The target was UPF0434 protein EYQ34_03675, from Actinomycetota.

Target sequence: MALDPGLLEILACPDDKGPLRYLPDEDILYNPRLGRSYPIRDGIPVLLISESTDLDEDEKKRVDEITADGSQSSSPEG

Starting binder sequence: SELNIKSVDDMLAAAEANPELKDAEQAIKDNKDVITEAIDEYLKEVKDGDSNEKRFYKIVKILLKHLVKKYGKEKAPDITVDLQQVLIAAAL

The predicted pose of the binder on its target:
Amino acid sequence: MALDPGLLEILACPDDKGPLRYLPDEDILYNPRLGRSYPIRDGIPVLLISESTDLDEDEKKRVDEITADGSQSSSPEG
Amino acid sequence: SELNIKSVDDMLAAAEANPELKDAEQAIKDNKDVITEAIDEYLKEVKDGDSNEKRFYKIVKILLKHLVKKYGKEKAPDITVDLQQVLIAAAL
């Protein structure tokens, strides 16, 4: 199930409070500043640092290229 | 599991159960009145058949609305991010 765009707009990273990018093929939320991903479980974005995954440099580079070209992003009140 | 928040005490219980959420626990204690008002509004809008995602979206959106009224658009999102972590923990 795809993440609701209205929900995505109000979400932010629990660590740096900044915007997240949505990767629909992987069904994750991505912080490009920290190179960190968060899973989505049963439609719930699991925005807990303990549940996050740090991407290595190659993974980060790939995801940055995918999400720079019109992928969805969030910005709580920003 | 099912997101089933009915009071600010349900949010406190979820925060107390998760050591990662100590800052969020304090945010709840500091904002009990605003959170109670938001939960009261949420309970009028939530329906028995709503999915966890729909419940999560409704309560986060209503919390943000009430926090914007109290703190303004610059500060309210940061508080909302702290509170959303508690809601996520409660849903897991």
């Amino acid at each position: 199930m795809a993440l609701d765009p209205g929900l995505l707009e109000i979400l932010a990273c629990p660590d740096d409070k900044g915007p997240l990018r949505y990767l629909p093929d992987e069904d994750i939320l991505y912080n490009p500043r920290l190179g960190r991903s968060y899973p989505i479980r049963d439609g719930i974005p699991v925005l807990l640092i303990s549940e996050s995954t740090d991407l290595d440099e190659d993974e980060k580079k790939r995801v940055d290229e995918i999400t720079a070209d019109g992928s969805q992003s969030s910005s709580p009140e920003g | 599991s099912e997101l089933n928040i009915k009071s600010v005490d349900d949010m406190l219980a979820a925060a107390e159960a998760n050591p990662e959420l100590k800052d969020a626990e304090q945010a709840i204690k500091d904002n009990k009145d605003v959170i109670t008002e938001a939960i009261d509004e949420y309970l009028k809008e939530v329906k028995d058949g709503d999915s966890n995602e729909k419940r999560f979206y409704k309560i986060v959106k209503i919390l943000l609305k009430h926090l914007v009224k109290k703190y303004g658009k610059e500060k309210a999102p940061d508080i909302t991010v702290d509170l959303q972590q508690v809601l996520i923990a409660a849903a897991l």

All structures and effects of edits described here were computed, not measured.

Round 1 gave the binder tyrosine in place of Leu64, which touched the target's Ile10, and tryptophan in place of Val81, which touched its Lys17. The design ranked far lower, so the start remained the running best. Tyr64 kept Ile10, and Trp81 spread over the target's Ala12, Cys13, Pro14, Lys17 and Leu47. However, the binder's Tyr57 lost target Gly6 and Ile10, suggesting that the bulk disturbed the fit.

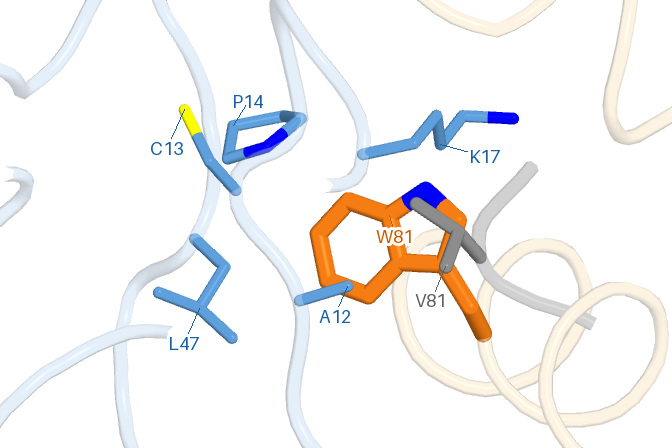
Binder tryptophan in place of Val81 near target Ala12, Pro14 and Lys17, with the old side chain gray, the new one orange and the target blue. The close-ups each come from a single predicted structure, whose polar contacts are dashed; the text counts only contacts that most of the models share.

Round 2 tried tyrosine in place of Val81 and methionine in place of Ile88, which lay against the target's Ile44, Val46, Leu47 and Leu48. The calculation strongly disfavored the pair. Tyr81 hydrogen-bonded to the backbone of target Ala12, while Met88 gained Pro45 but lost Ile44 and Leu48. Compact, branched side chains may have fitted better.

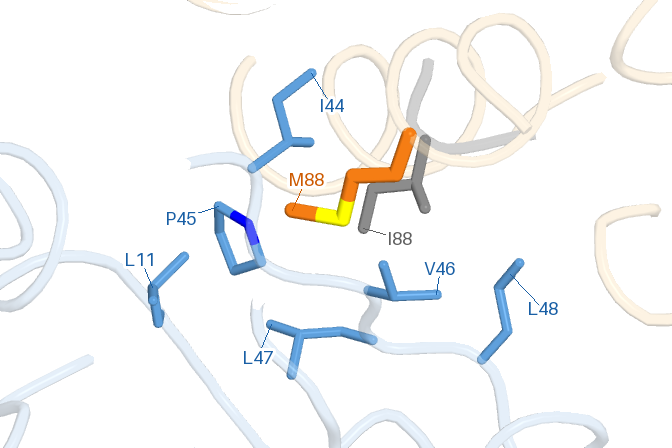
Binder methionine in place of Ile88, with target Ile44 through Leu48.

In round 3, the binder took arginine in place of Glu53, beside target Gly43, and leucine in place of Tyr57, which covered target Asp4, Gly6, Leu7 and Ile10. This was predicted to weaken binding. Arg53 stayed at Gly43 and Leu57 reached only Leu7, so either the reversed charge or the reduced coverage could have been responsible.

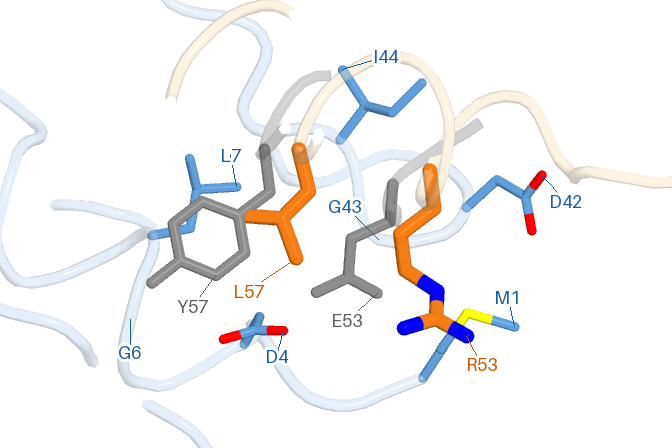
Binder arginine in place of Glu53 and leucine in place of Tyr57, with target Asp4, Leu7 and Gly43.

Round 4 put phenylalanine in place of Leu21, which grazed target Leu48, and asparagine in place of Leu92, which rested on target Val46. The design ranked lower. Phe21 settled against Leu48, but Asn92 had no lasting contact, probably because a small polar group covered valine poorly.

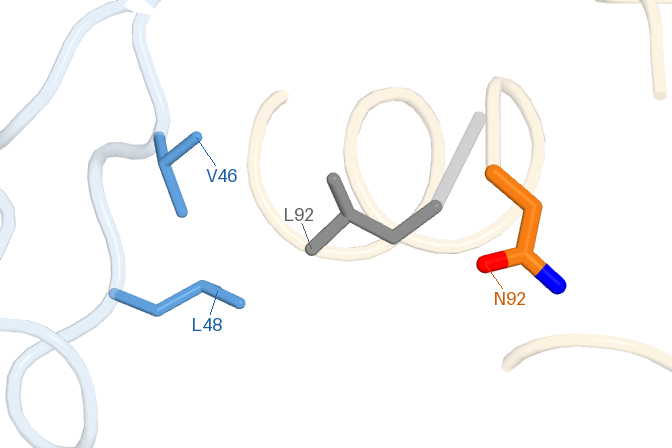
Binder asparagine in place of Leu92, with target Val46 and Leu48.

Round 5 combined leucine in place of Tyr57, on the target's first helix, with lysine in place of Val81, at its Lys17. These were predicted to destabilize the complex greatly. Leu57 touched only target Gly6 and Leu7. Lys81 hydrogen-bonded to the backbone of Lys17, but bringing like charges together may have been costly.

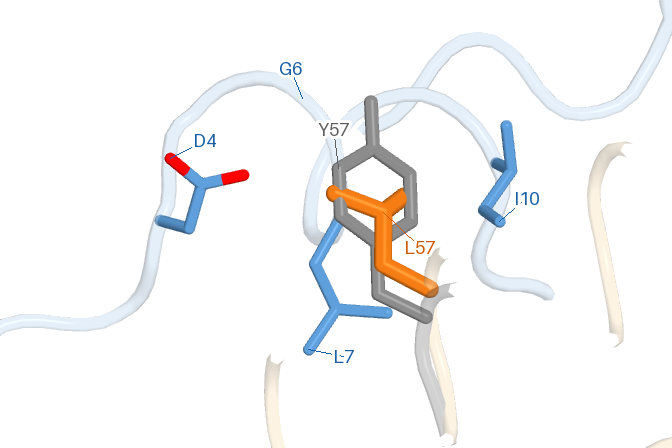
Binder leucine in place of Tyr57, with target Asp4, Gly6, Leu7 and Ile10.

Round 6 placed phenylalanine in place of Pro77, which met target Pro76, and methionine in place of Ile88, on the target's Ile44 to Leu48 stretch. The calculation disfavored them. Phe77 kept Pro76, Met88 again missed Leu48, and the salt bridge to target Lys17 passed from binder Asp82 to Asp78. Both methionine designs had now lost ground, hinting that isoleucine's shape mattered.

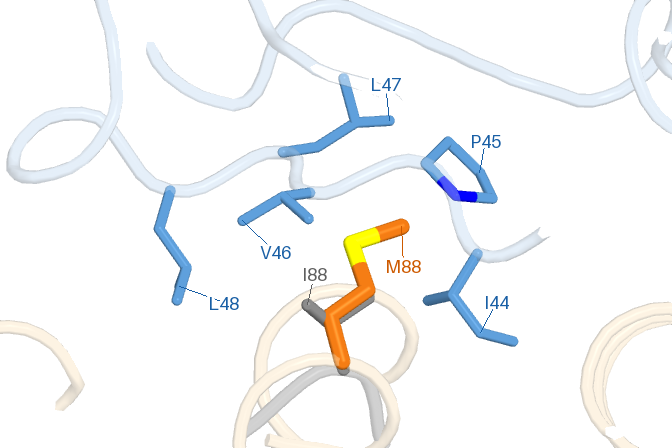
Binder methionine in place of Ile88, with target Pro45, Val46, Leu47 and Leu48.

In round 7 came valine in place of Phe56, which packed against target Leu7, Leu11, Ile44 and Pro45, and leucine in place of Lys61, which brushed Ile10. Predicted binding weakened sharply. Leu61 made firmer contact with Ile10, but Val56 held nothing steadily. Removing the ring probably left a gap in the hydrophobic center of the interface.

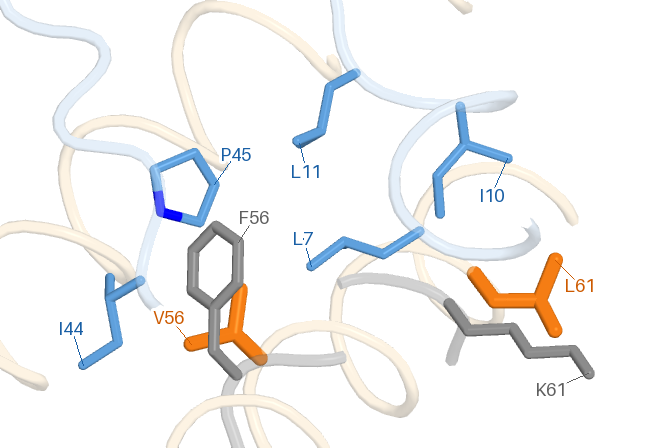
Binder valine in place of Phe56 and leucine in place of Lys61, with target Leu7, Ile10, Leu11, Ile44 and Pro45.

Round 8 used arginine in place of Glu20, which hydrogen-bonded to target Ser50 and the backbone of Ile49 and Ser50, and alanine in place of Pro77, at target Pro76. The ranking was essentially unchanged, and neither edit was kept. Arg20 merely leaned on Ser50 and Ala77 hardly reached Pro76, so the original contacts seemed dispensable.

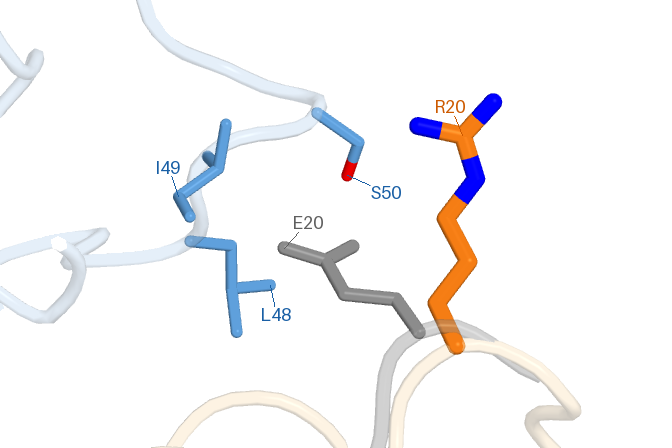
Binder arginine in place of Glu20, with target Leu48, Ile49 and Ser50.

Round 9 introduced methionine in place of Tyr57, which spanned target Asp4 to Ile10, and tyrosine in place of Lys61, at the edge of Ile10. The result ranked lower. Met57 retained Asp4 and Leu7, while Tyr61 only skimmed Ile10, apparently failing to replace the lost packing.

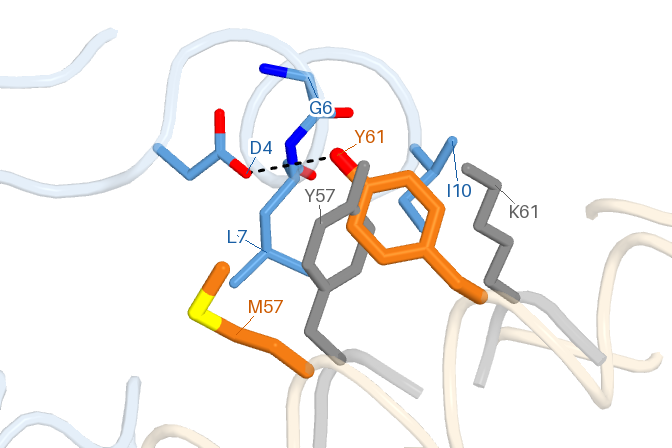
Binder methionine in place of Tyr57 and tyrosine in place of Lys61, with target Asp4, Gly6, Leu7 and Ile10.

Round 10 brought arginine in place of Gln84, loosely touching target Ile10, Leu11, Ala12 and Leu47, and methionine in place of Leu92, on Val46. They were predicted to destabilize the complex. Arg84 hydrogen-bonded to the Ile10 backbone and packed against Leu11, and Met92 added target Glu51. A charge in this nonpolar pocket may have outweighed those gains, and binder Asp82 also lost its salt bridge.

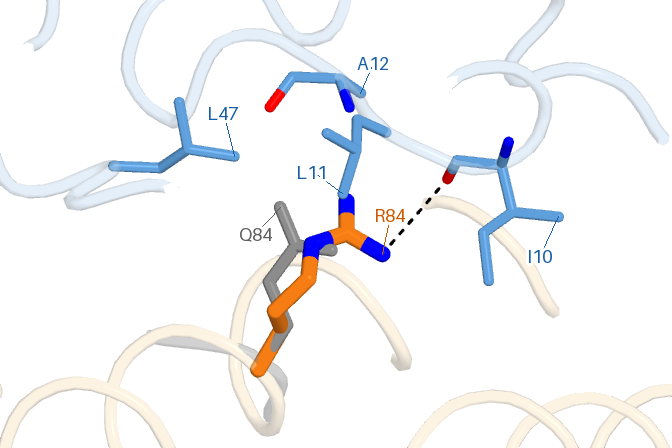
Binder arginine in place of Gln84, with target Ile10, Leu11, Ala12 and Leu47.

For round 11, the edits were alanine in place of Glu53, at target Gly43, and glutamate in place of Asp78, at target Lys17. The calculation was indifferent, and the running best stood. Ala53 still met Gly43 and Glu78 scarcely touched Lys17, suggesting that neither original side chain was essential.

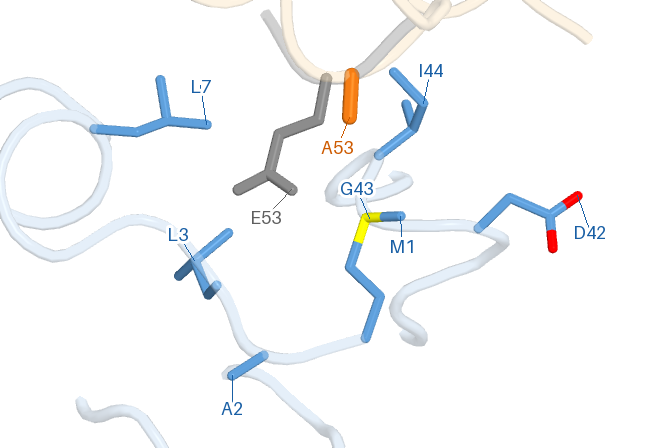
Binder alanine in place of Glu53, with target Asp42, Gly43 and Ile44.

Round 12 set isoleucine in place of Pro77, against target Pro76, and isoleucine in place of Gln84, near target Leu11 and Leu47. The design ranked about level and was not retained. Ile77 added target Glu77, while Ile84 stayed loosely engaged. Both appeared to be tolerated.

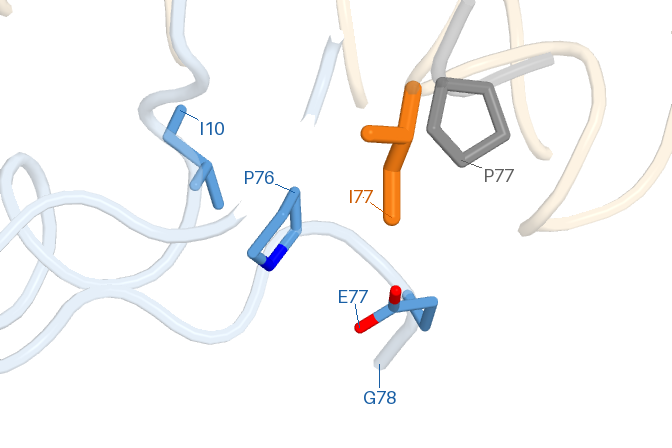
Binder isoleucine in place of Pro77, with target Pro76, Glu77 and Gly78.

Round 13 paired valine in place of Glu20, the hydrogen-bonding partner of target Ile49 and Ser50, with tyrosine in place of Val81, at Lys17. Binding was predicted to weaken. Val20 lost contact, and Tyr81 lay on target Ala12 and Lys17. Since losing those hydrogen bonds had been tolerated in round 8, the enlarged residue 81 was the likelier cause.

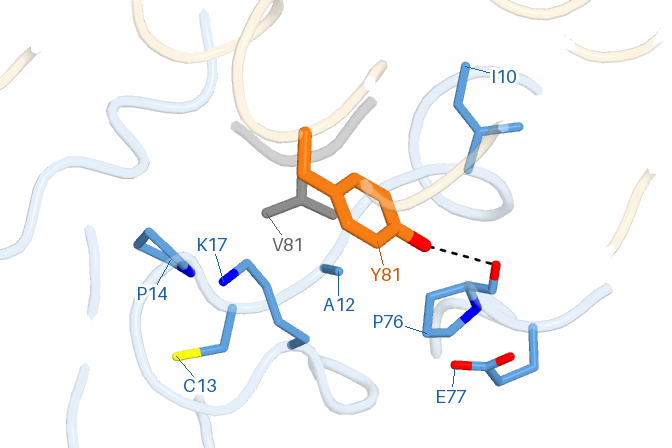
Binder tyrosine in place of Val81, with target Ala12, Pro14 and Lys17.

Round 14 tested arginine in place of Tyr57, over target Asp4, Gly6, Leu7 and Ile10, and isoleucine in place of Gln84, near Leu11. The calculation favored this design, which became the running best. Arg57 touched only Asp4, and Ile84 grazed Leu11. The binder's Glu53 gained target Met1, and its Val60 shifted from Ile10 to Leu7. Arginine near the acidic Asp4 may have helped, although no salt bridge appeared and neither edit was tried alone.

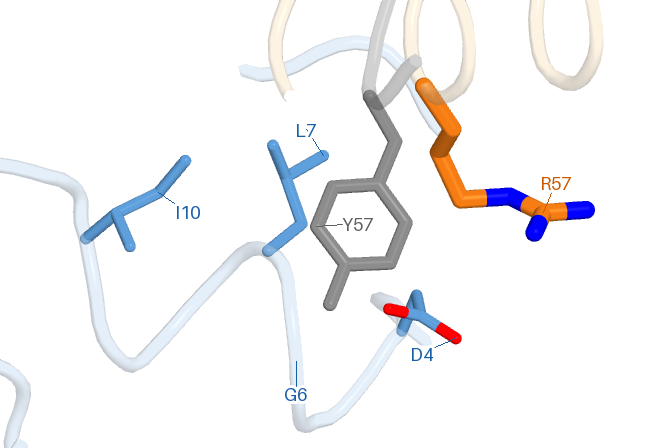
Binder arginine in place of Tyr57, with target Asp4, Gly6, Leu7 and Ile10.

On that background, round 15 added arginine in place of Glu53, now touching target Met1 and Gly43, and glutamine in place of Ala90, which had no stable target contact. The design ranked lower. Arg53 kept both partners, Gln90 found none, and binder Arg57 formed a salt bridge with target Asp4. These contacts did not explain the decline.

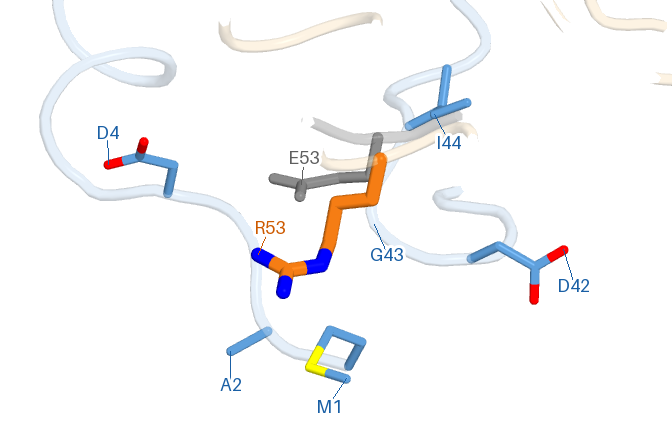
Binder arginine in place of Glu53, with target Met1, Asp4 and Gly43.

Round 16 repeated arginine in place of Glu53, at target Met1 and Gly43, with threonine in place of Lys61, then out of steady contact. The pair was predicted to destabilize the complex. Arg53 gained a hydrogen bond to the backbone of target Ala2, and Thr61 remained unengaged. Every design with Arg53 had fallen behind, perhaps because its charge sat near binder Arg57 or the target's amino terminus.

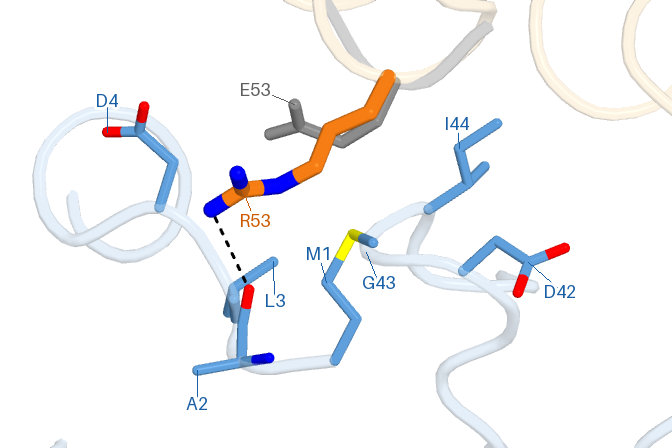
Binder arginine in place of Glu53, with target Met1, Ala2 and Gly43.

Round 17 tried isoleucine in place of Pro77 and asparagine in place of Thr80, neither original residue then touching the target consistently. This was predicted to strengthen binding and became the running best. Ile77 packed against target Pro76 and Glu77, Asn80 made no contact, and binder Arg57 formed a salt bridge with target Asp4. Ile77 had made the same contacts in round 12 without a gain, so the benefit may have depended on Asn80 or the background.

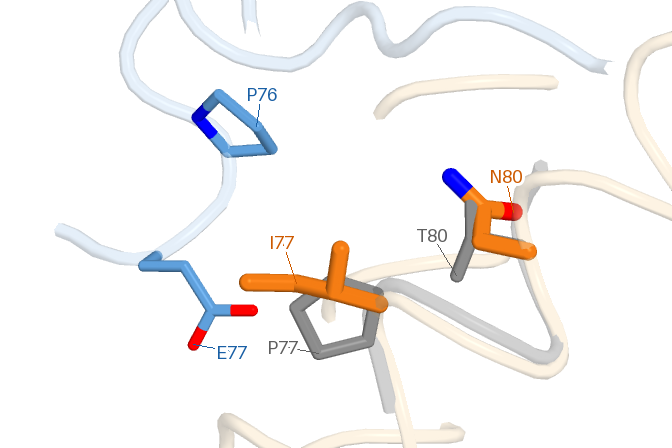
Binder isoleucine in place of Pro77 and asparagine in place of Thr80, with target Pro76 and Glu77.

Round 18 put asparagine in place of Arg57, which touched target Leu7 and paired with Asp4, and valine in place of Leu92, on target Val46. The ranking barely moved, and the running best was retained. Both shorter side chains only brushed the target, suggesting that the Asp4 salt bridge contributed little.

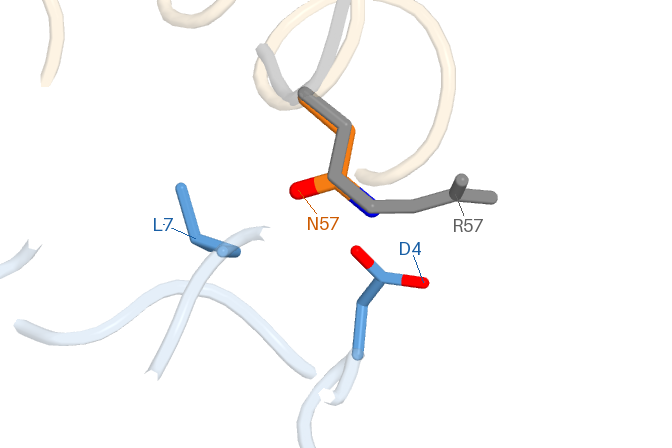
Binder asparagine in place of Arg57, with target Asp4 and Leu7.

Round 19 gave the binder phenylalanine in place of Lys61, which by then touched target Gly6 and formed a salt bridge with Asp4, and leucine in place of Ala91, which just reached target Ile44. The edits were predicted to stabilize the complex and were kept. Phe61 covered Gly6, Leu7 and Ile10, much of the surface Tyr57 had vacated, and Leu91 packed against Ile44. Either hydrophobic gain could have offset the lost salt bridges to Asp4.

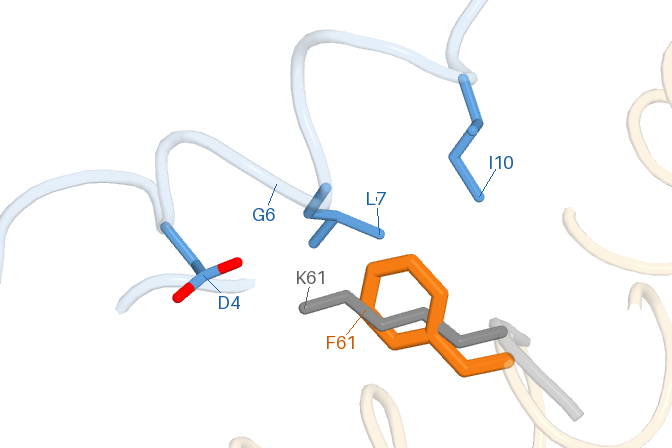
Binder phenylalanine in place of Lys61, with target Asp4, Gly6, Leu7 and Ile10.

That design was the best overall. Carrying Arg57, Phe61, Ile77, Asn80, Ile84 and Leu91, it ranked far above the start, with a confidently predicted interface.

Final binder sequence: SELNIKSVDDMLAAAEANPELKDAEQAIKDNKDVITEAIDEYLKEVKDGDSNEKRFRKIVFILLKHLVKKYGKEKAIDINVDLIQVLIAALL

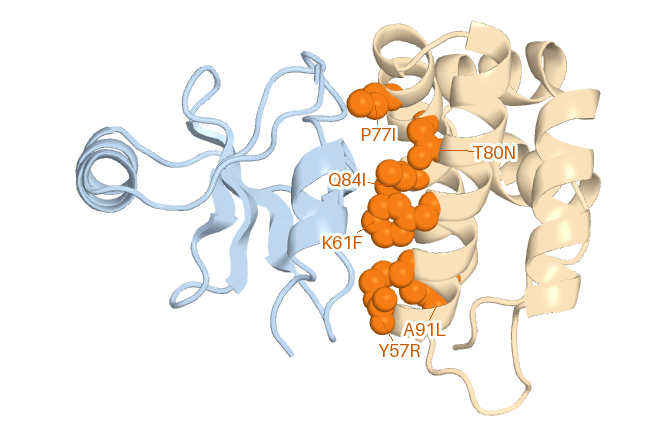
The final complex, with the target pale blue, the binder pale orange and side chains changed from the start as orange spheres.

The predictions favored hydrophobic coverage of the target's Leu7 and Ile10 helix and its Ile44 to Leu48 stretch. On the binder, that meant phenylalanine at 56 between the two, phenylalanine at 61 and leucine at 64 on the helix, and isoleucine at 88 and leucine at 91 along the stretch. A compact valine at 81, flanked by Asp78 and Asp82, suited target Lys17. Position 57 accepted arginine or asparagine, while nonpolar residues served at 77, 84 and 92.

The calculation disfavored designs with valine at binder position 56, aromatics or lysine at 81, methionine at 88, or arginine at 53 or 84. Because edits always came in pairs, these assignments remained inferences, and extra hydrogen bonds or salt bridges did not reliably raise a design's rank.